A lone tryptophan sits near the C-terminus of replication factor A protein 3 from Gigasporaceae, on a helix rich in leucine and alanine. This protein is our target, and the binder is a 92-residue minibinder built from three helices. Every structure described here is computed, and so is every gain, loss or lack of effect; none is measured.

Target sequence: MSSENPRSPRINSALRAKYRGETVRLIGKVLEASSKTAKLEASDKGQVQVVLKPGLDEPLNPESYIEVIGRVNDDLSIKEYNHLAIRDPFDLEAYDLAVQLWQRYPNIF

Starting binder: QRERRRERGELFEEFIMDLFEGEGEEFRGMSEEEILEEAKKIFWLIADLLAEQQGIEDEEERERKKERYYEAFMADFERILRKVFRRRRRRQ

The two are predicted to dock like this:
Amino acid sequence: MSSENPRSPRINSALRAKYRGETVRLIGKVLEASSKTAKLEASDKGQVQVVLKPGLDEPLNPESYIEVIGRVNDDLSIKEYNHLAIRDPFDLEAYDLAVQLWQRYPNIF
Amino acid sequence: QRERRRERGELFEEFIMDLFEGEGEEFRGMSEEEILEEAKKIFWLIADLLAEQQGIEDEEERERKKERYYEAFMADFERILRKVFRRRRRRQ
């Protein structure tokens, strides 16, 4: 078991395998969505399936950006606990470098 | 926590060298100024995320914290980037 339990780590699509069963934060662009699921383009261009929590007040809009907080399932989909809308255009490319830096040097900041 | 803290400048140097000469090659062919501009985007995002994680309810205090993180990160990064660039271009 992890002895370190900080705030949920920020990941891209490739990092999901490292965090199976753990709660993570992932920012991505909505490619398509239904009432039950969404497909996101993560910062490393990988596609991530998200199982949405029930009771969403408004449907997710394709081409919008969100941050998902949720658990990584064994099949690498993410079960949503919550999401936050990001209203301005978001630089996923820059964010991916931030994710990589943070993962490699978790105490740098 | 005794000996886990490495100097941030040392870590930035490793990171810059990795990006410059590593598999990513994202900084290849970029000038010192161009790399610095990209760093501003990255460190602003990181500063924002760190300030959010502090749970500061007062918006002005949260914004000041974000700016302090950002300025500290940029000062360290700029110093290291300049050092790396001089080393790579010295004595042609």

The tryptophan is the target's Trp102. At the outset, the binder's second helix lies along the target's Ala94, Tyr95, Leu97, Ala98 and Trp102. Its first helix meets the target's Leu101, Tyr105 and Ile108, and its third reaches the terminal Phe109. All edits are to the binder. Each design is made from, and compared with, the best one so far, which we call the template.

## Design 1: positions 11 and 49

The pair p.Leu11Glu + p.Leu49Met is predicted to be severely damaging. In the template, Leu11 of helix 1 rests against the target's Tyr105 and Ile108, and Leu49 of helix 2 against the target's Tyr95. The edited binder cannot be placed reliably, so there are no new contacts to read. A carboxylate pays a price for shedding water beside nonpolar groups, which makes Glu11 a plausible culprit, but the edits are not separated.

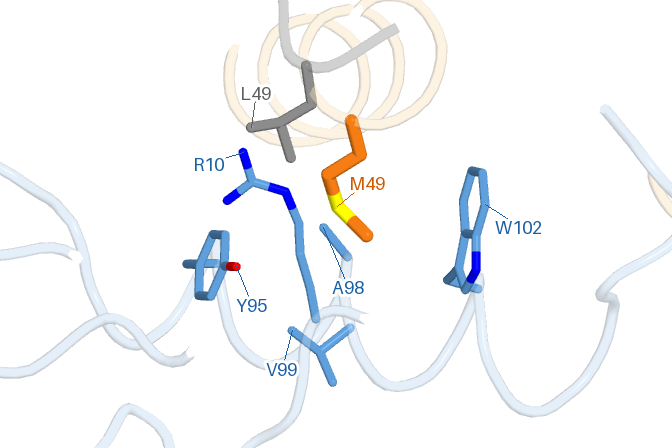
The p.Leu49Met edit near the target's Arg10, Tyr95 and Trp102, with the old side chain gray, the new one orange and target residues blue. Each close-up shows one of several predicted models, with close polar atoms joined by dashes; only those that persist from model to model count as bonds in the text.

## Design 2: position 15

The single edit p.Phe15Met is predicted to be advantageous. The binder's Phe15, in helix 1, touches only the target's Leu101. Methionine keeps that contact and also reaches the target's Tyr105 and Ile108. A flexible, unbranched chain can presumably follow this uneven surface more closely than a rigid ring can. Met15 enters the template.

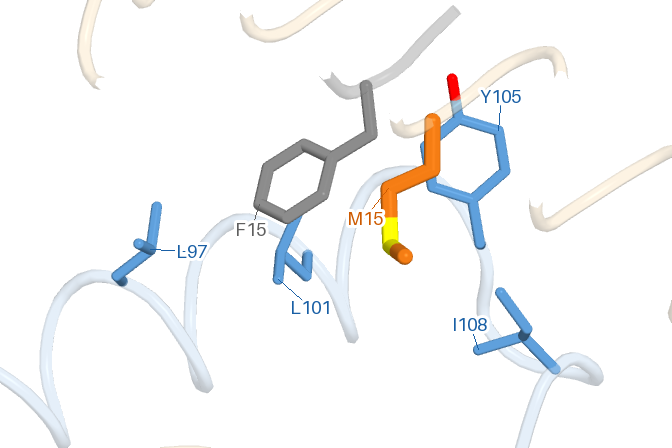
The p.Phe15Met edit with the target's Leu101, Tyr105 and Ile108.

## Design 3: positions 23 and 49

For p.Glu23Leu + p.Leu49Met, the predicted effect is very damaging. The template's Glu23 lies in a loop and has no lasting contact with the target, while Leu49 touches the target's Arg10 and Tyr95. The variant yields no dependable binding arrangement. Met49 is shared with design 1, but it has a companion edit each time, so we cannot assign it the blame.

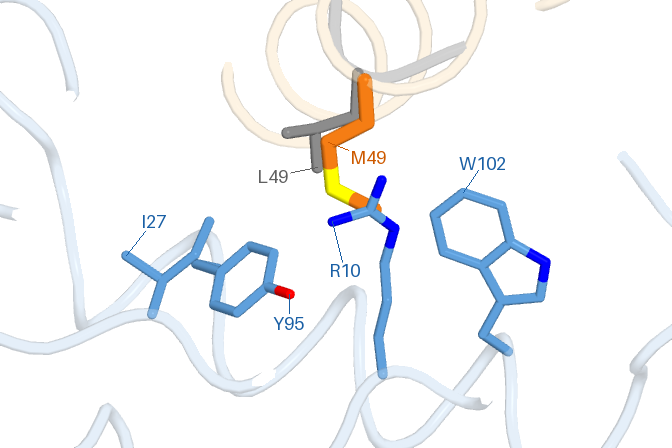
The p.Leu49Met edit laid onto the template's pose, beside the target's Arg10, Tyr95 and Trp102.

## Design 4: position 57

The edit p.Glu57Lys is predicted to be tolerated, with essentially no change. Neither side chain engages the target from this binder loop. Reversing a charge probably matters little when it has no partner across the interface. The template keeps Glu57.

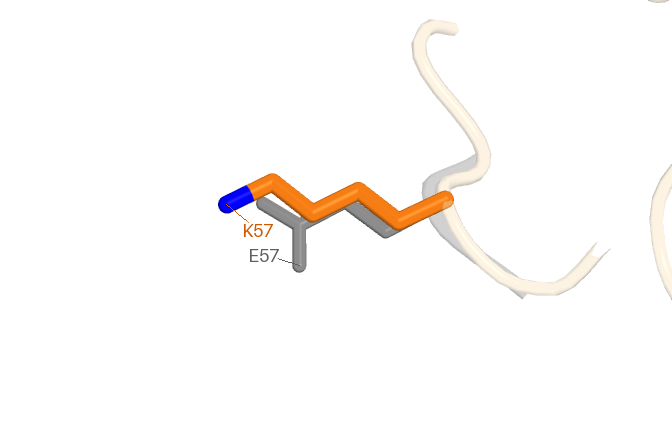
The p.Glu57Lys edit, with no target residue close enough to be drawn.

## Design 5: positions 11, 18, 46 and 49

Together, p.Leu11Asp + p.Asp18Asn + p.Ile46Leu + p.Leu49Gln are predicted to be highly damaging. On helix 1 of the template, Leu11 covers the target's Ile108 and Asp18 forms a salt bridge with the target's Arg104. On helix 2, Ile46 meets the target's Ala98, Trp102 and Phe109, and Leu49 meets its Arg10 and Tyr95. No trustworthy complex emerges after the edits. Making the leucines polar while removing the charge from a salt bridge could explain this, though no individual edit is isolated.

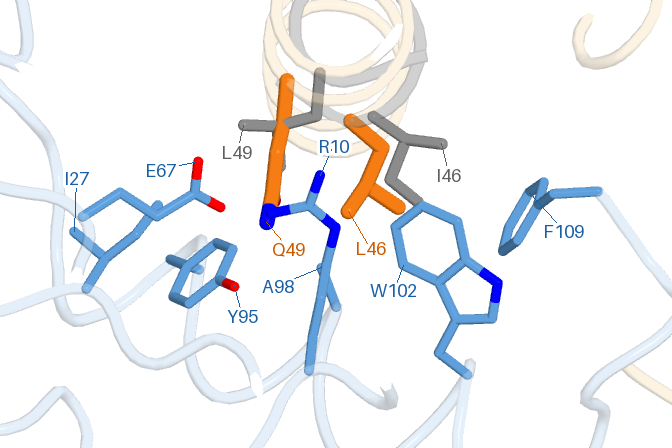
The p.Ile46Leu and p.Leu49Gln edits laid onto the template's pose, among the target's Arg10, Tyr95, Ala98, Trp102 and Phe109.

## Design 6: positions 14 and 50

The combination p.Glu14Ala + p.Leu50Gln is predicted to be damaging. In helix 1, Ala14 keeps the hydrogen bond from the binder's backbone to the target's Tyr105 but loses the packing that Glu14 supplies. In helix 2, Leu50 lies against the target's Trp102, whereas Gln50 only grazes the target's Arg7 and Phe109. Both edits thus uncover an aromatic side chain, and either may be responsible. A new contact between the binder's Glu26 and the target's Leu97 does not make up the difference.

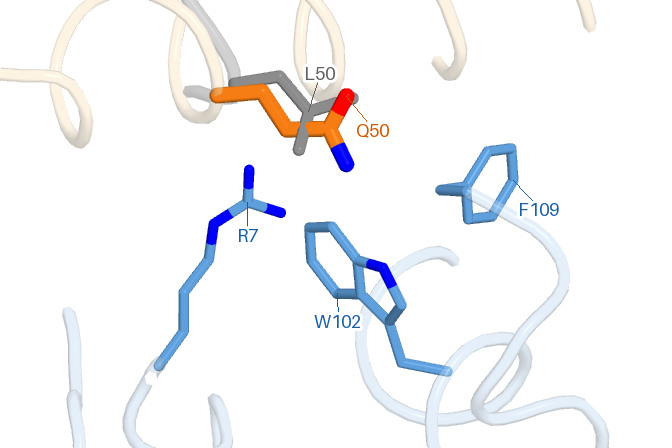
The p.Leu50Gln edit with the target's Arg7, Trp102 and Phe109.

## Design 7: positions 8, 26, 43 and 73

A heavily damaging result is predicted for p.Arg8Gly + p.Glu26Met + p.Phe43Trp + p.Phe73Val. The template's Arg8, in helix 1, hydrogen-bonds to the backbone of the target's Ile108, and its loop residue Glu26 brushes the target's Leu97. The binder's Phe43 and Phe73, from helices 2 and 3, both touch the target's Phe109. The variant's position on the target is uncertain. Glycine cannot replace arginine's hydrogen bond, and resizing both rings may spoil the seat for Phe109, but these remain guesses.

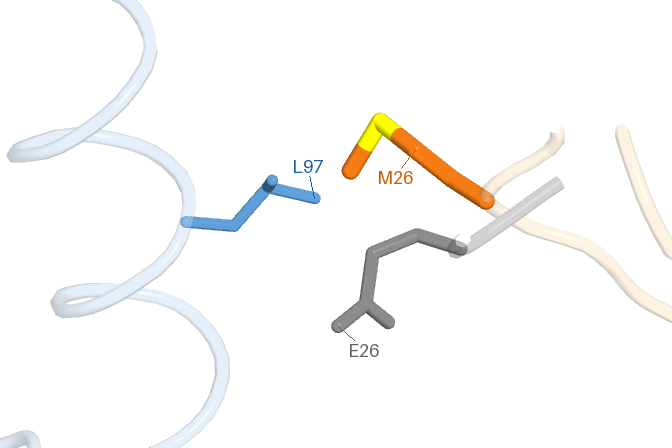
The p.Glu26Met edit laid onto the template's pose, next to the target's Leu97.

## Design 8: positions 1, 46, 49 and 53

The set p.Gln1Ser + p.Ile46Leu + p.Leu49Met + p.Gln53Lys is predicted to be strongly advantageous. The binder's first residue stays clear of the target, and the other edits run along one face of helix 2. Leu46 retains the isoleucine's contacts with the target's Ala98, Trp102 and Phe109 and adds Leu101. Met49 stays on the target's Arg10 but trades Tyr95 for Trp102. Where Gln53 hydrogen-bonds to the target's Arg10, Lys53 lies along Trp102, hydrogen-bonds to the backbone of Phe109, and uses its own backbone to bond to the target's Arg7.

Elsewhere, the binder's Met15 gains the target's Phe109, while its Phe43 loses that contact and its Asp48 loses a salt bridge to the target's Arg87. Fuller enclosure of the tryptophan is a reasonable explanation for the gain, though the credit belongs to the set. Notice that Leu46 and Met49 both appear in earlier, poorer designs: a group's outcome is no verdict on each member. All four edits are carried forward.

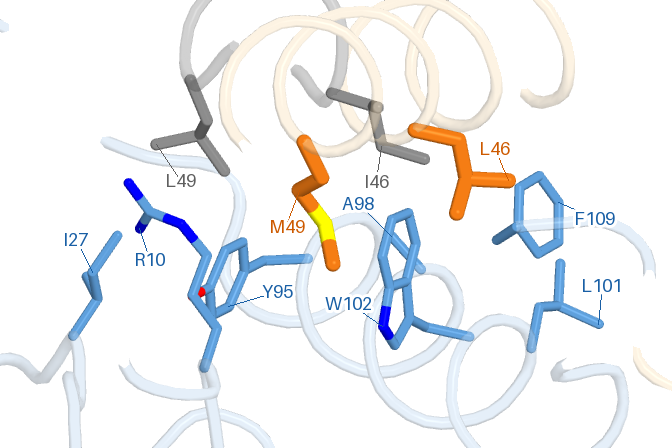
The p.Ile46Leu and p.Leu49Met edits with the target's Arg10, Tyr95, Ala98, Leu101, Trp102 and Phe109.

## Design 9: position 73

On its own, p.Phe73Ile is predicted to be damaging. Both side chains reach from helix 3 to the target's Phe109, and the scattered contact changes elsewhere offer no clear explanation. A broad aromatic ring may simply support Phe109, or the binder's own core, better than a smaller branched chain does.

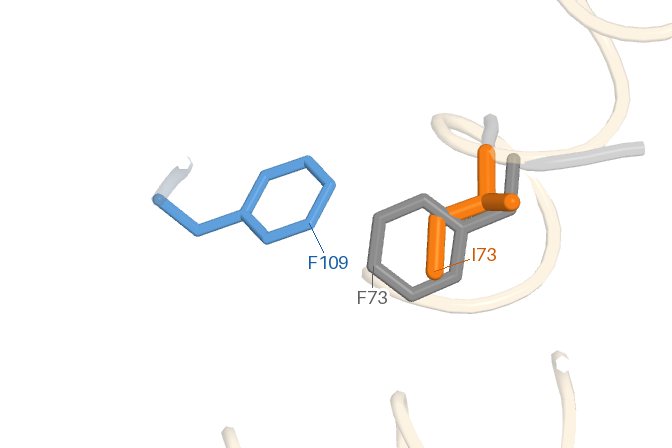
The p.Phe73Ile edit beside the target's Phe109.

## Design 10: positions 45 and 46

The neighboring edits p.Leu45Ser + p.Leu46Phe are predicted to be very damaging. In helix 2 of the template, Leu45 covers the target's Ala94 and Tyr95, and Leu46 sits among its Ala98, Leu101, Trp102 and Phe109. The variant finds no convincing placement. Serine may leave a gap, phenylalanine may crowd an enclosed space, or both.

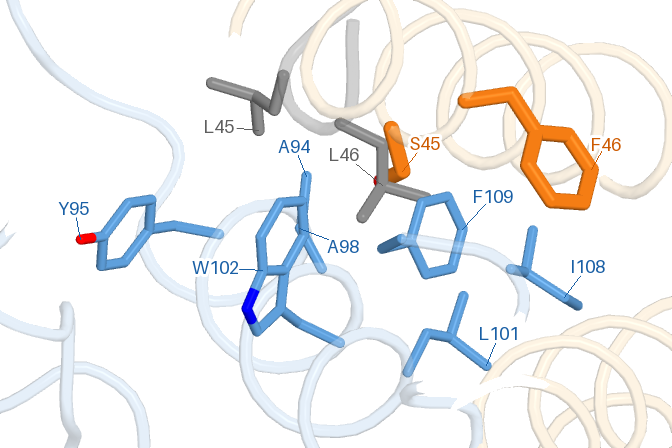
The p.Leu46Phe and p.Leu45Ser edits laid onto the template's pose, near the target's Ala94, Tyr95, Ala98, Trp102 and Phe109.

## Design 11: positions 3 and 26

With p.Glu3Leu + p.Glu26Arg, the prediction is advantageous. Position 3, near the binder's N-terminus, stays off the target. In the loop after helix 1, Arg26 leans on the target's Leu97 as Glu26 does, and the binder's Leu19 now joins it there. These small changes do not fully explain the result. Removing negative charge might suit a target stretch that carries Asp91, Glu93 and Asp96, but no new salt bridge appears. The template takes both edits.

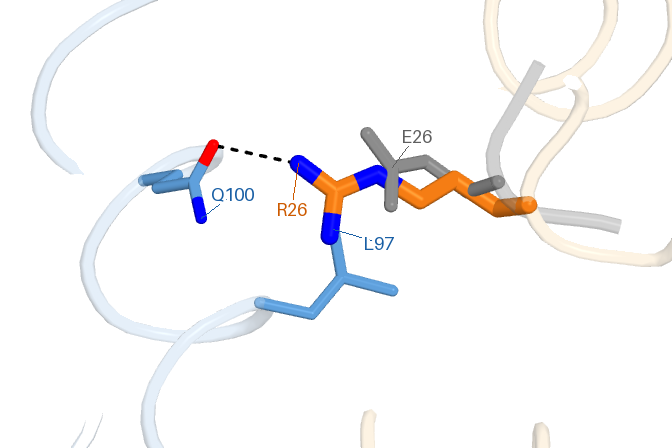
The p.Glu26Arg edit with the target's Leu97 and Gln100.

## Design 12: positions 12, 15, 45 and 78

The group p.Phe12Val + p.Met15Phe + p.Leu45Ile + p.Glu78Pro is predicted to be severely damaging. Val12 fails to reach the target's Ile108, which Phe12 touches. Of the target residues contacted by Met15, Phe15 keeps Leu101 and gives up Tyr105, Ile108 and Phe109, consistent with design 2. The binder's Arg8 also lets go of Ile108, so helix 1 loses much of its hold on the target's tail.

In helix 2, Ile45 preserves the leucine's contacts with the target's Ala94, Tyr95 and Ala98. Position 78 is away from the interface, but a proline there could disturb helix 3, so the loss need not come from helix 1 alone.

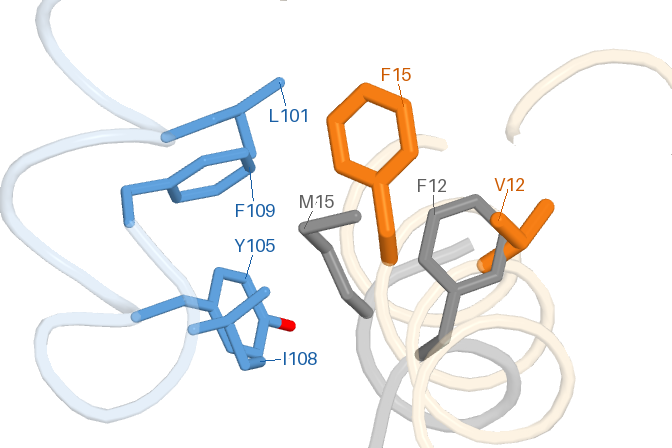
The p.Met15Phe and p.Phe12Val edits with the target's Leu101, Tyr105, Ile108 and Phe109.

## Design 13: positions 12 and 46

The conservative pair p.Phe12Leu + p.Leu46Ile is predicted to be highly damaging. Leu12 still touches the target's Ile108, but the binder's Arg8 again loses its packing and hydrogen bond there, hinting that the ring at 12 helps position helix 1. Ile46 keeps the target's Ala98 and Phe109 and touches Leu101, but loses Trp102. Isoleucine does reach Trp102 in the starting design, so its fit seems to depend on its neighbors. Either edit could account for the decline.

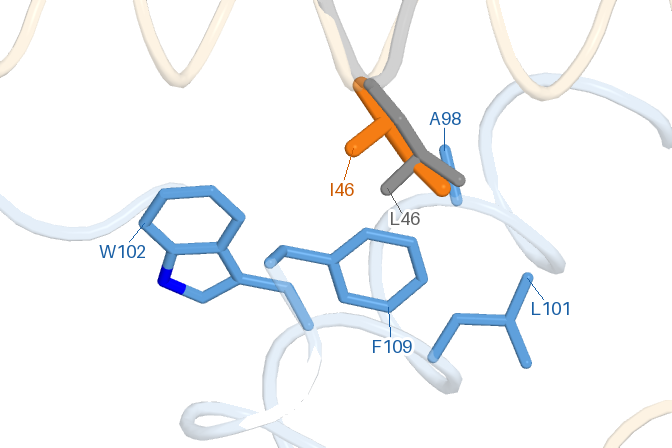
The p.Leu46Ile edit among the target's Ala98, Leu101, Trp102 and Phe109.

## Design 14: positions 42 and 48

The helix 2 edits p.Ile42Val + p.Asp48Gly are predicted to be advantageous. Ile42 touches the target's Ala94 and Leu97, and the smaller valine adds Ala98, although the binder's Leu45 loses that alanine. Alanines leave a helix surface low and flat, so a shorter side chain may let the two helices settle together. Neither aspartate nor glycine at 48 holds on to the target, and that edit's share is unknown. Both pass into the template.

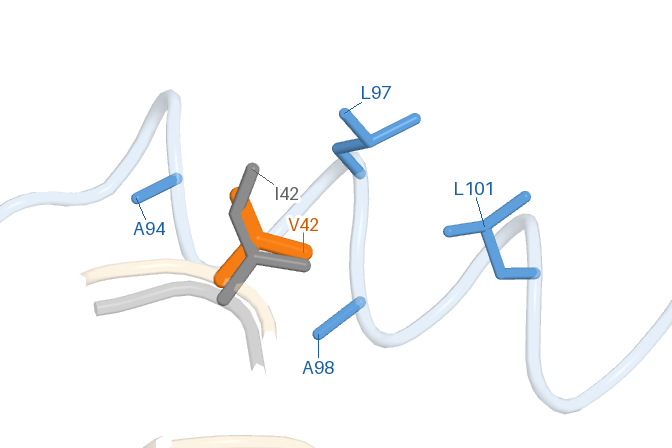
The p.Ile42Val edit facing the target's Ala94, Leu97 and Ala98.

## Design 15: positions 42 and 46

The prediction for p.Val42Tyr + p.Leu46Met is strongly damaging. Tyr42 keeps the target's Leu97 but loses Ala94 and Ala98. Met46 keeps the target's Ala98, Leu101 and Phe109 but loses Trp102. The binder shifts on the target, and its Arg8 no longer bonds to the backbone of the target's Ile108. A bulky tyrosine could wedge the helices apart, though the methionine may contribute too.

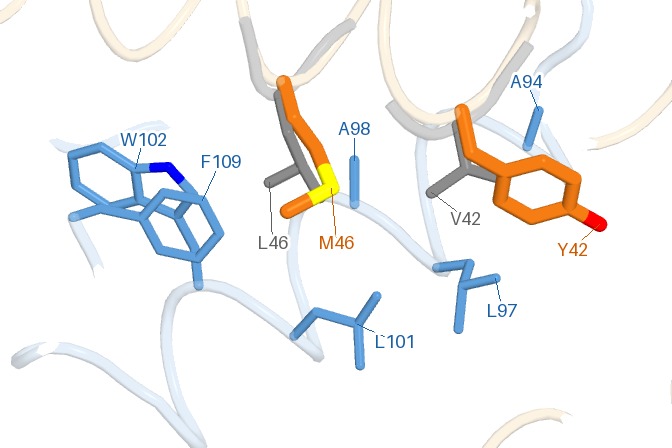
The p.Leu46Met and p.Val42Tyr edits with the target's Ala94, Leu97, Ala98, Trp102 and Phe109.

## Design 16: position 52

By itself, p.Glu52Pro is predicted to be severely damaging. From helix 2, Glu52 forms salt bridges with the target's Arg10 and Arg25, whereas proline engages neither. The binder's adjacent Lys53 also loses the target's Trp102 and Phe109, and its Leu46 loses Leu101, despite some new packing by Met49. Proline both removes the charge and lacks the backbone NH that a helix needs, so the result probably reflects lost salt bridges and a distorted helix together.

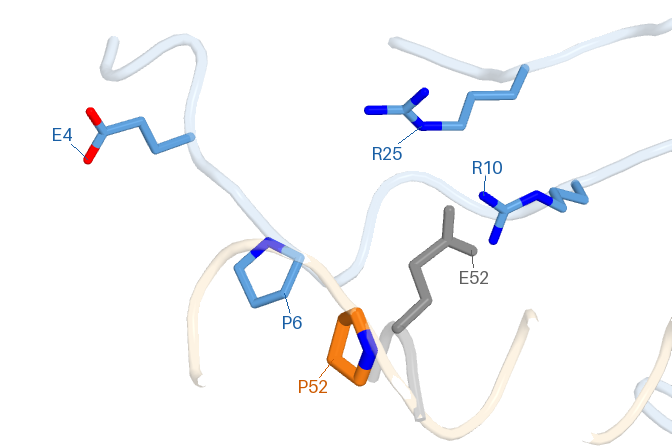
The p.Glu52Pro edit near the target's Arg10 and Arg25.

## What the target wants

The best design overall is design 14, which is predicted to be far better than the start and has a confidently modelled interface. It carries p.Gln1Ser + p.Glu3Leu + p.Phe15Met + p.Glu26Arg + p.Ile42Val + p.Ile46Leu + p.Asp48Gly + p.Leu49Met + p.Gln53Lys.

Final binder: SRLRRRERGELFEEMIMDLFEGEGERFRGMSEEEILEEAKKVFWLLAGMLAEKQGIEDEEERERKKERYYEAFMADFERILRKVFRRRRRRQ

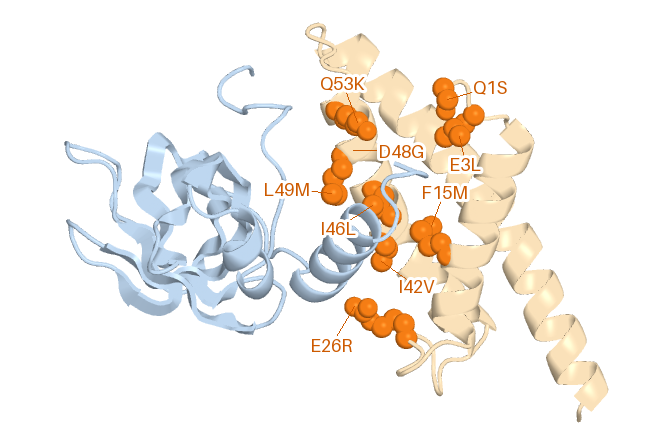
The whole final complex, with the target pale blue, the binder pale orange and side chains that differ from the start as orange spheres.

The predictions favor a closely fitted nonpolar face on binder helix 2: a small Val42 opposite the target's Ala94 and Ala98, Leu45 over its Tyr95, and Leu46, Met49, Leu50 and Lys53 around its Trp102. At the target's tail, they favor a flexible Met15 spanning Leu101, Tyr105, Ile108 and Phe109, a nonpolar Leu11 on Ile108, and aromatic rings at binder positions 12 and 73. Polar contacts line the rim, where the binder's Glu52 pairs with the target's Arg10 and Arg25, and its Arg8 and Lys53 bond to the tail's backbone.

Single edits give the clearest evidence, supporting Met15, Phe73 and Glu52; the other preferences are inferred from groups. The predictions argue against acidic residues at binder position 11, polar replacements at 45, 49 or 50, bulky rings at 42 or 46, and proline within the binding helix.